# Substitutions in a minibinder against dipicolinate synthase subunit B

The target is dipicolinate synthase subunit B from Eubacteriales.

Target sequence: MAVKSSLRVHLPVLLTIATNDALAASAQNIGRLLNVKNVFFTPFRQDNHEKKPASLVADFTLLPKAVEAALEGRQLQPVLLAPAKRTGA

Starting binder sequence: GSEEEEEEAERLIEEIEELAEEMRREGRDLKVRRKLLDKLAKRFEELAKLDPAEPVVAPFEVIDDEGRPLRIVFFPDKAIEKVVEELLQ

Predicted starting complex, target first:
């Protein structure tokens, strides 16, 4: 088991999520966490708003910047990103 | 998921722990920190592709110049509920 047993509210934590029901069953929980002091999020978006409208996934490329912001006590903004696009990448 | 997916997730978590150990040794060098965070982000992205049977909390600590840790945690689908219970009492 690789799961750590507890997180302390007093210490800063950066959460990086990948959750299929973030805008449905988990929506209340995400909203509660967004309102916790010293809890920060790697900014996230709907990764497939057409087929998975409730799914939110962090933009993993923003992780280093989100860490830098969190170390200063700041939430990297915008925390809610535009939906993922499939342009001719 | 399957036993194979659980083993793969365990391997990814072991790799994350190795990165965290390197972060403690050399993470005050900002160029090294950035490279390690990029590597961490890739492991989080791989964890997101797996469907583990239990929540995965893969803590990664960054120590700032004042010695205060920031924990970086990846939460797949079901981890959010457990984190809410621990962070919000």

All structures and binding effects described here are computed, not measured.

## The binder's strands

Trial 1 makes V57E/F74L in the starting binder. V57, in strand 1, touches the target's V3, and F74, in strand 2, lies against the target's T16, A18 and F60. The predicted outcome for engagement of the target is essentially no change, and the starting design remains the running best. E57 has no stable partner, while L74 keeps only F60. A smaller hydrophobic residue may suffice at 74, and the V3 contact seems dispensable.

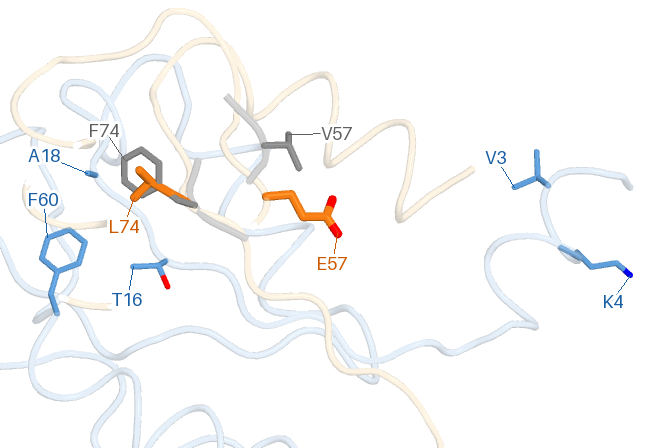
V57E/F74L near the target's V3, T16, A18 and F60, with old side chains gray, new ones orange and target residues blue. The close-ups each come from a single predicted structure, whose polar contacts are dashed; the discussion ignores those that don't recur across predictions.

Trial 2 makes V62A/P76Q. V62, in strand 1, contacts the target's L71, and P76, in strand 2, only grazes the target's A18. With these substitutions, predicted binding goes up, and both are carried forward. A62 loses its contact, but Q76 rests against A18 and hydrogen-bonds to its backbone. Proline cannot donate a hydrogen bond, so glutamine may better suit this strand end, although the two effects are not separated.

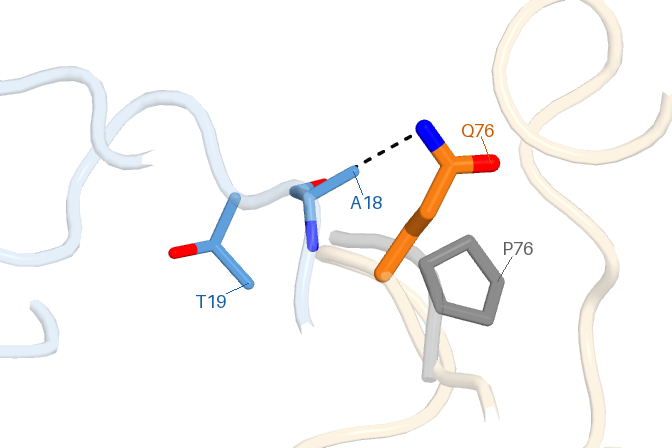
P76Q beside the target's A18 and T19.

## Helix 2 and the paired strand

Trial 3 makes L40E/E45M in helix 2, where L40 meets the target's L63 and E45 meets the target's F60. The predicted affinity trails that of the running best by a wide margin. M45 retains F60, but E40 has no lasting contact, and the binder's F44 loses the target's T16. A carboxylate beside this hydrophobic patch is the likelier cause, though the methionine may contribute.

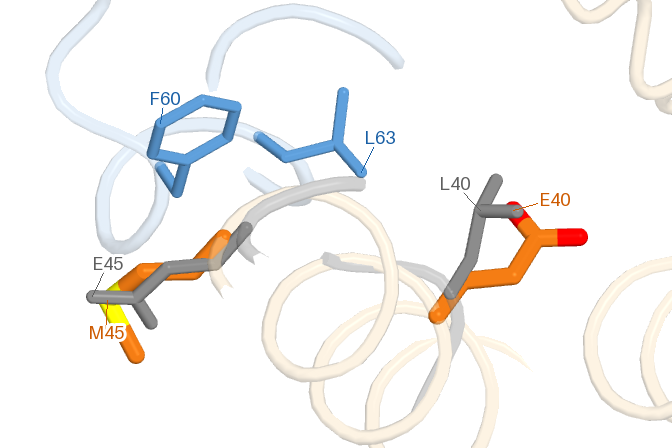
L40E/E45M facing the target's F60 and L63.

Trial 4 makes L37Y/V73S. L37, in helix 2, touches the target's P64 and V67. V73, in strand 2, pairs with the backbone of the target's L14 and T16 and touches L15. After these substitutions, the binder shows a loss in predicted affinity relative to the running best. Y37 keeps both partners, while S73 keeps the backbone bonds but gives up L15. Serine offers less nonpolar surface and favors strands less than valine, and tyrosine may also be too bulky at 37.

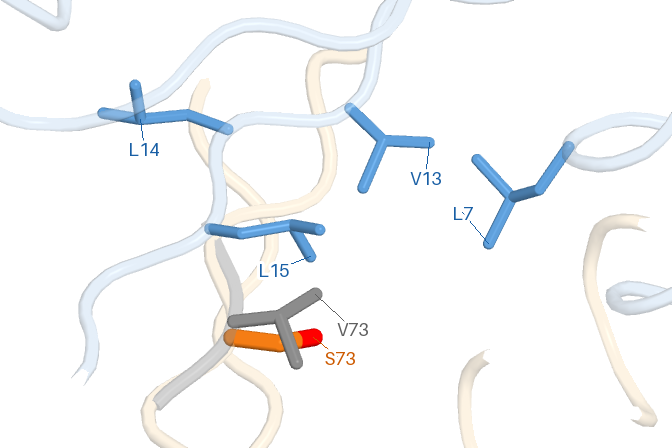
V73S beside the target's V13, L14 and L15.

## Strand 2 and helix 3

Trial 5 makes F74Y/V84A. F74 contacts the target's T16, A18 and F60, and V84, in helix 3, contacts the target's N29 and L33. The pair is predicted to benefit binding and enters the running best. Y74 keeps the same partners and A84 keeps only N29, while the binder's D77 regains a backbone bond to the target's A18. The smaller, helix-favoring alanine may let helix 3 settle differently, but neither substitution can be credited alone.

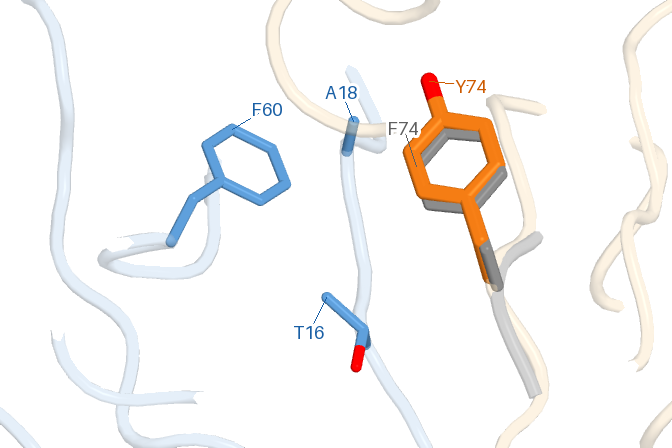
F74Y against the target's T16, A18 and F60.

Trial 6 makes P69V/V73I in strand 2. P69 touches the target's L11, and the V73 side chain touches the target's L15. The computed outcome is no appreciable change, so the running best stands. I73 additionally reaches V13, whereas V69 leaves L11 and merely brushes P12 and L71 of the target. The gain and loss may offset each other, or both may be minor.

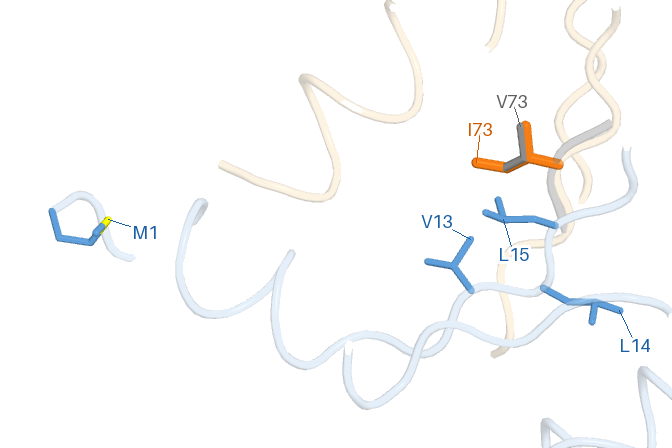
V73I beside the target's V13, L14 and L15.

Trial 7 makes Y74N/L87I. Y74 covers the target's T16, A18 and F60, and L87, in helix 3, contacts the target's V13, L15 and L33. If both are applied, binding is expected to fall sharply. N74 retains only a marginal contact with T16, I87 loses V13, and the binder's D77 loses its backbone bond to the target's A18. A short polar side chain at 74 probably leaves the hydrophobic surface around F60 poorly covered.

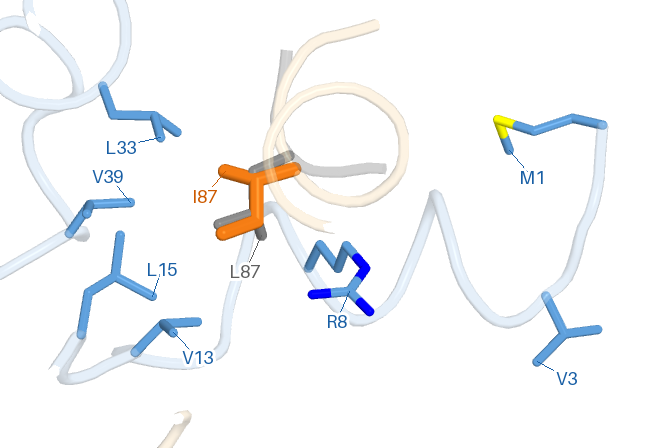
L87I among the target's V13, L15, L33 and V39.

## The loops and flanking positions

Trial 8 makes D64S/D77G. D64, in strand 1, touches the target's L71. D77, in the loop after strand 2, hydrogen-bonds to the backbone of the target's A18 and N20. The modelled affinity roughly equals that of the running best, which is retained. S64 still meets L71, and G77 keeps the main-chain bond to A18 but loses the one to N20. Neither carboxylate appears to be essential.

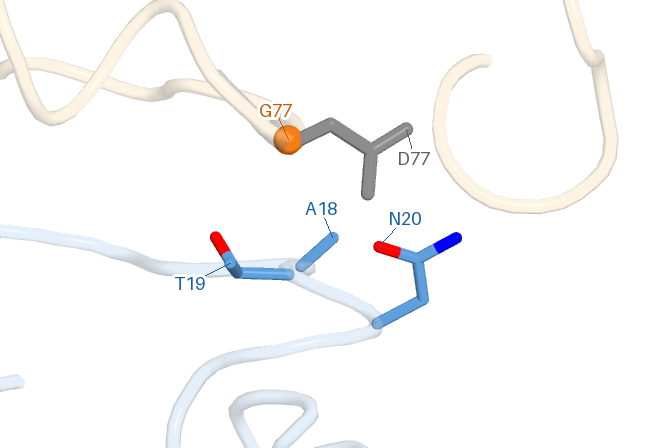
D77G beside the target's A18, T19 and N20.

Trial 9 makes P69V/Q89N. P69 lies against the target's L11, while Q89, at the binder's C terminus, has no regular partner. Afterwards, the binder shows parity in predicted affinity with the running best, and neither substitution is kept. V69 touches L11 this time, and N89 remains free. Together with trial 6, this suggests that position 69 accepts either small nonpolar residue.

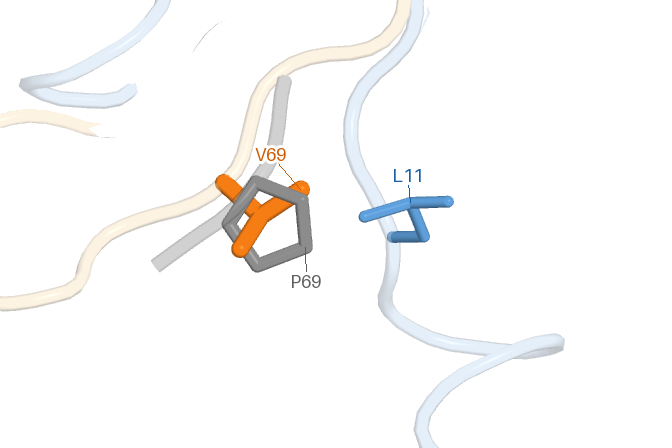
P69V next to the target's L11.

Trial 10 makes F44W/E86S. F44, in helix 2, sits against the target's T16, F60 and L63, whereas E86, in helix 3, makes no consistent target contact. The pair is predicted to be strongly detrimental to binding. W44 keeps the same partners, S86 skims the target's L7, and the binder's R34 loses the target's P64. These small differences do not explain so large a drop. The indole may crowd the site, or serine may weaken helix 3.

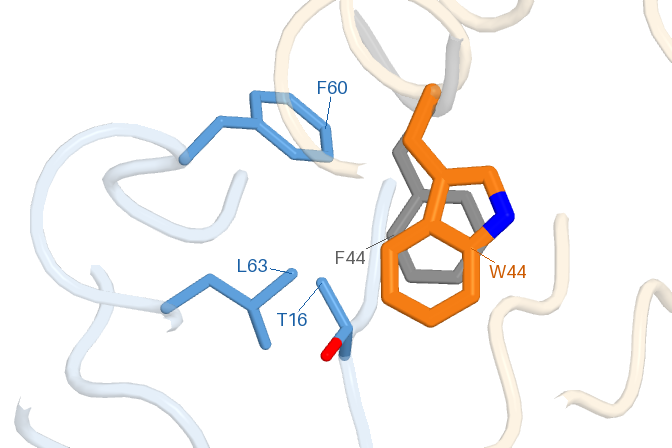
F44W against the target's T16, F60 and L63.

## Side chains along the strand pairing

Trial 11 makes V73I/F75A in strand 2. V73 touches the target's L15, and F75 touches L15 and I17 while pairing with the backbone of T16 and A18. The predicted outcome is an improvement, and both substitutions are carried forward. I73 adds the target's V13, and A75 keeps only the backbone bonds. In helix 3, A84 gains the target's L33 as I80 leaves S26, N29 and I30. Since V73I brought no gain in trial 6, removing the ring may be what helps, alone or with the larger I73, perhaps by letting helix 3 reseat.

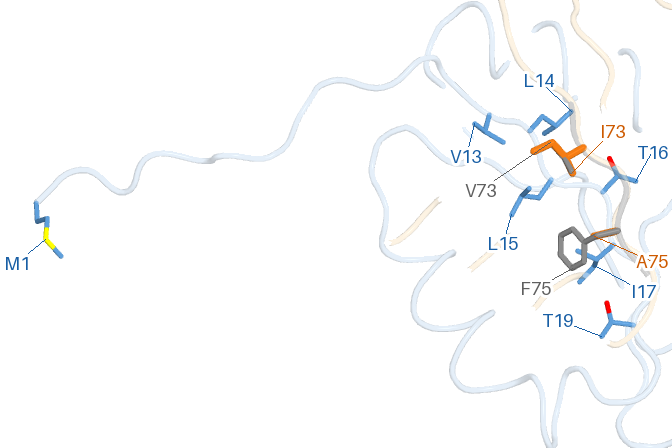
V73I/F75A along the target's V13, L15, T16 and I17.

Trial 12 makes I72V/L87I. I72, in strand 2, contacts the target's L14 and V67, and L87 contacts the target's V13, L15 and L33. With both applied, predicted binding stays flat and the running best is unchanged. V72 loses V67 and I87 loses V13. Both remain hydrophobic and keep their other partners, which may be enough.

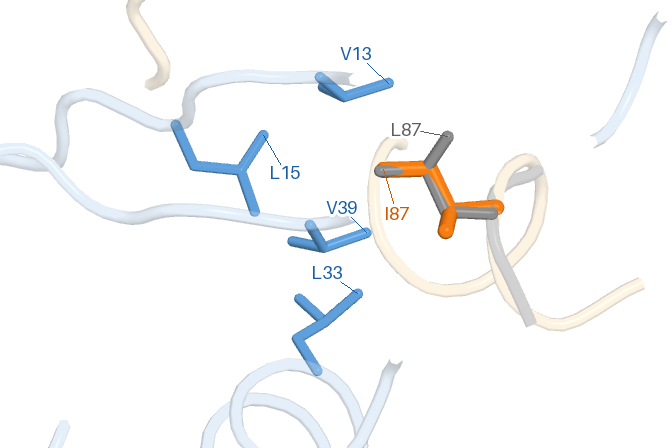
L87I near the target's V13, L15, L33 and V39.

Trial 13 makes Y74F/L87I. Y74 now touches the target's A18 and F60, and L87 has the partners just described. The computed affinity about matches that of the running best, so neither substitution is adopted. F74 keeps both contacts, and I87 again loses V13. The tyrosine hydroxyl thus seems unimportant. Because L87I is tolerated twice, Y74N is the probable source of the drop in trial 7, although the background differs.

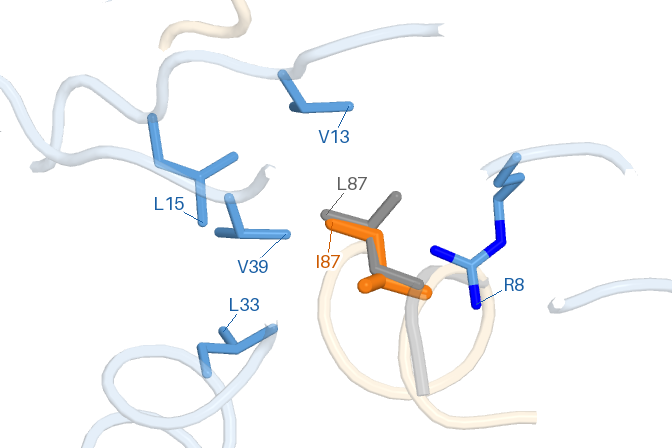
L87I with the target's V13, L15 and L33.

Trial 14 makes A62V/Y74R. A62 is only just in reach of the target's V67, and Y74 rests on the target's A18 and F60. After these substitutions, the binder shows lower predicted affinity than the running best. V62 contacts V67, but R74 leaves F60 and only brushes T16 and A18. As with asparagine, a polar group probably suits this surface poorly, though reversing the earlier V62A may also carry a cost.

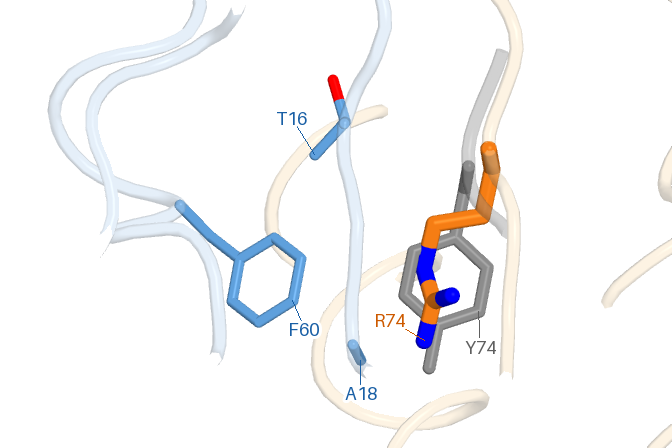
Y74R near the target's T16, A18 and F60.

## Contacts with the target's helices and the N20 loop

Trial 15 makes L37R/L70T. L37 touches the target's P64 and V67. L70, in strand 2, nestles among the target's P12, V13, L14, V67, A70 and L71. The pair is predicted to be highly detrimental to binding. R37 forms a salt bridge with the target's E68, and T70 hydrogen-bonds to the P12 backbone, but both lose V67, and T70 also loses V13, L14 and A70. The new polar bonds apparently cannot replace the hydrophobic packing.

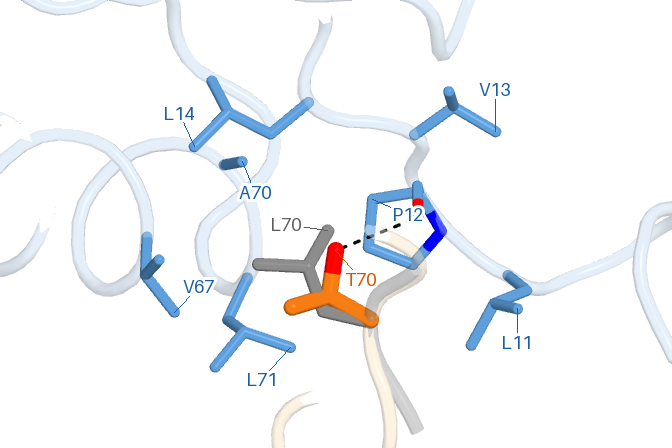
L70T among the target's P12, V13, L14, V67, A70 and L71.

Trial 16 makes Y74W/L88K. Y74 contacts the target's A18 and F60, and L88, at the end of helix 3, contacts the target's R32 and L33. The predicted outcome for engagement of the target is a loss. W74 keeps its partners and adds T16, while K88 makes no persistent contact. Lysine gives up nonpolar packing and brings a like charge toward R32, which may explain the result, though tryptophan could also be too large.

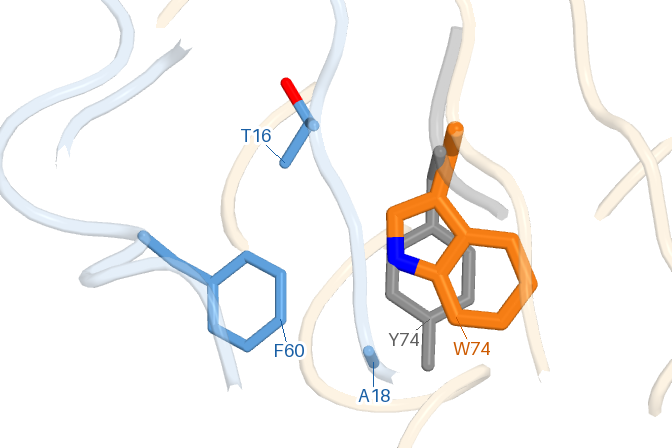
Y74W against the target's T16, A18 and F60.

Trial 17 makes A75E/I80L. A75 pairs with the backbone of the target's T16 and A18, and I80, in helix 3, touches the target's L33. If both are applied, predicted binding goes down. E75 keeps the backbone bonds, and L80 trades L33 for I30. The contacts give no clear cause, but a charge near the target's nonpolar L15 and I17 may be unfavorable.

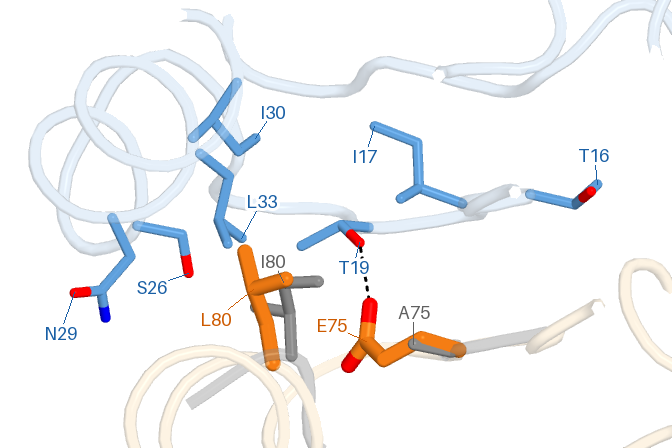
A75E/I80L near the target's T16, I17, I30 and L33.

Trial 18 makes L37F/D77Y. L37 meets the target's P64 and V67, while D77 hydrogen-bonds to the backbone of the target's A18 and N20 and lies against N20. The modelled affinity trails that of the running best. F37 keeps its partners. Y77 still touches N20 but exchanges those hydrogen bonds for one to T19. Losing the A18 bond, which glycine preserved, may matter, as may the ring at 37, also present in trial 4.

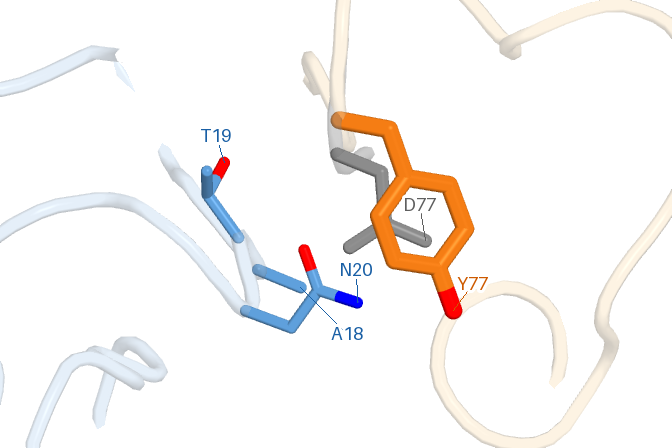
D77Y beside the target's A18, T19 and N20.

Trial 19 repeats D64S/D77G on the present running best, where D64 touches the target's L71 and D77 engages the target's A18 and N20. Afterwards, the binder shows parity in predicted affinity, and the pair is not kept. S64 holds L71, and G77 retains only the A18 bond. Again, the main chain at 77 seems to matter more than the side chain.

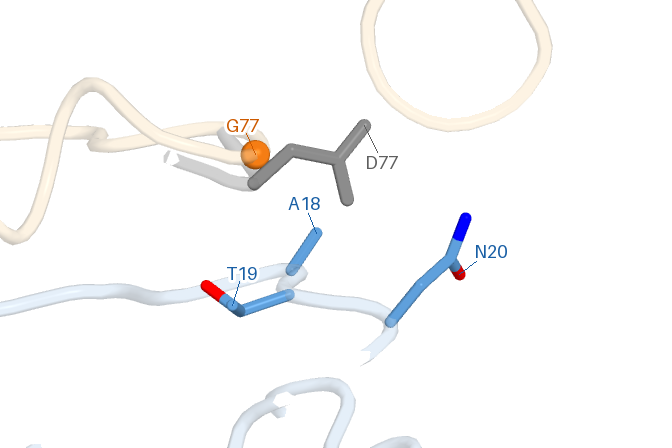
D77G next to the target's A18, T19 and N20.

## The interface as a whole

The overall best design comes from trial 11 and carries V62A/V73I/F74Y/F75A/P76Q/V84A. It is predicted to bind far better than the starting design, and its interface is modelled with confidence.

Final binder sequence: GSEEEEEEAERLIEEIEELAEEMRREGRDLKVRRKLLDKLAKRFEELAKLDPAEPVVAPFEAIDDEGRPLRIIYAQDKAIEKVAEELLQ

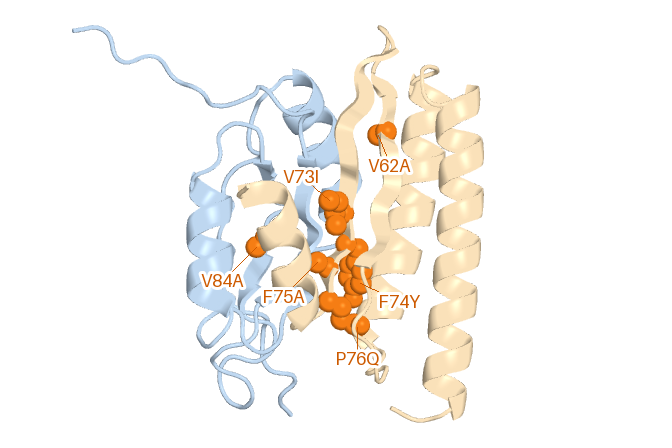
The final complex, with the target pale blue, the binder pale orange and side chains that differ from the start as orange spheres.

The predictions favor a binder strand that pairs with the target's backbone from P12 to A18, through positions 71, 73, 75 and 77. Along it, they favor leucine at 70, a branched hydrophobic residue at 72 and 73, tyrosine or phenylalanine at 74, and alanine at 75 alongside I73. Position 77 accepts aspartate or glycine, and 69 accepts proline or valine.

On one side, the binder's L37, L40, A41 and F44 cover the target's F60, L63, P64 and V67. On the other, the binder's I80, A84, L87 and L88 gather around the target's L33, with isoleucine also tolerated at 87.

Because every trial changes two residues, what to avoid is inferred. The predictions disfavor polar or charged replacements at binder positions 37, 40, 70, 73, 74, 75 and 88, and possibly larger rings at 37, 44, 74 and 77. Above all, they favor close-fitting hydrophobic side chains around an intact strand pairing, even where a polar substitution would add a salt bridge or hydrogen bond.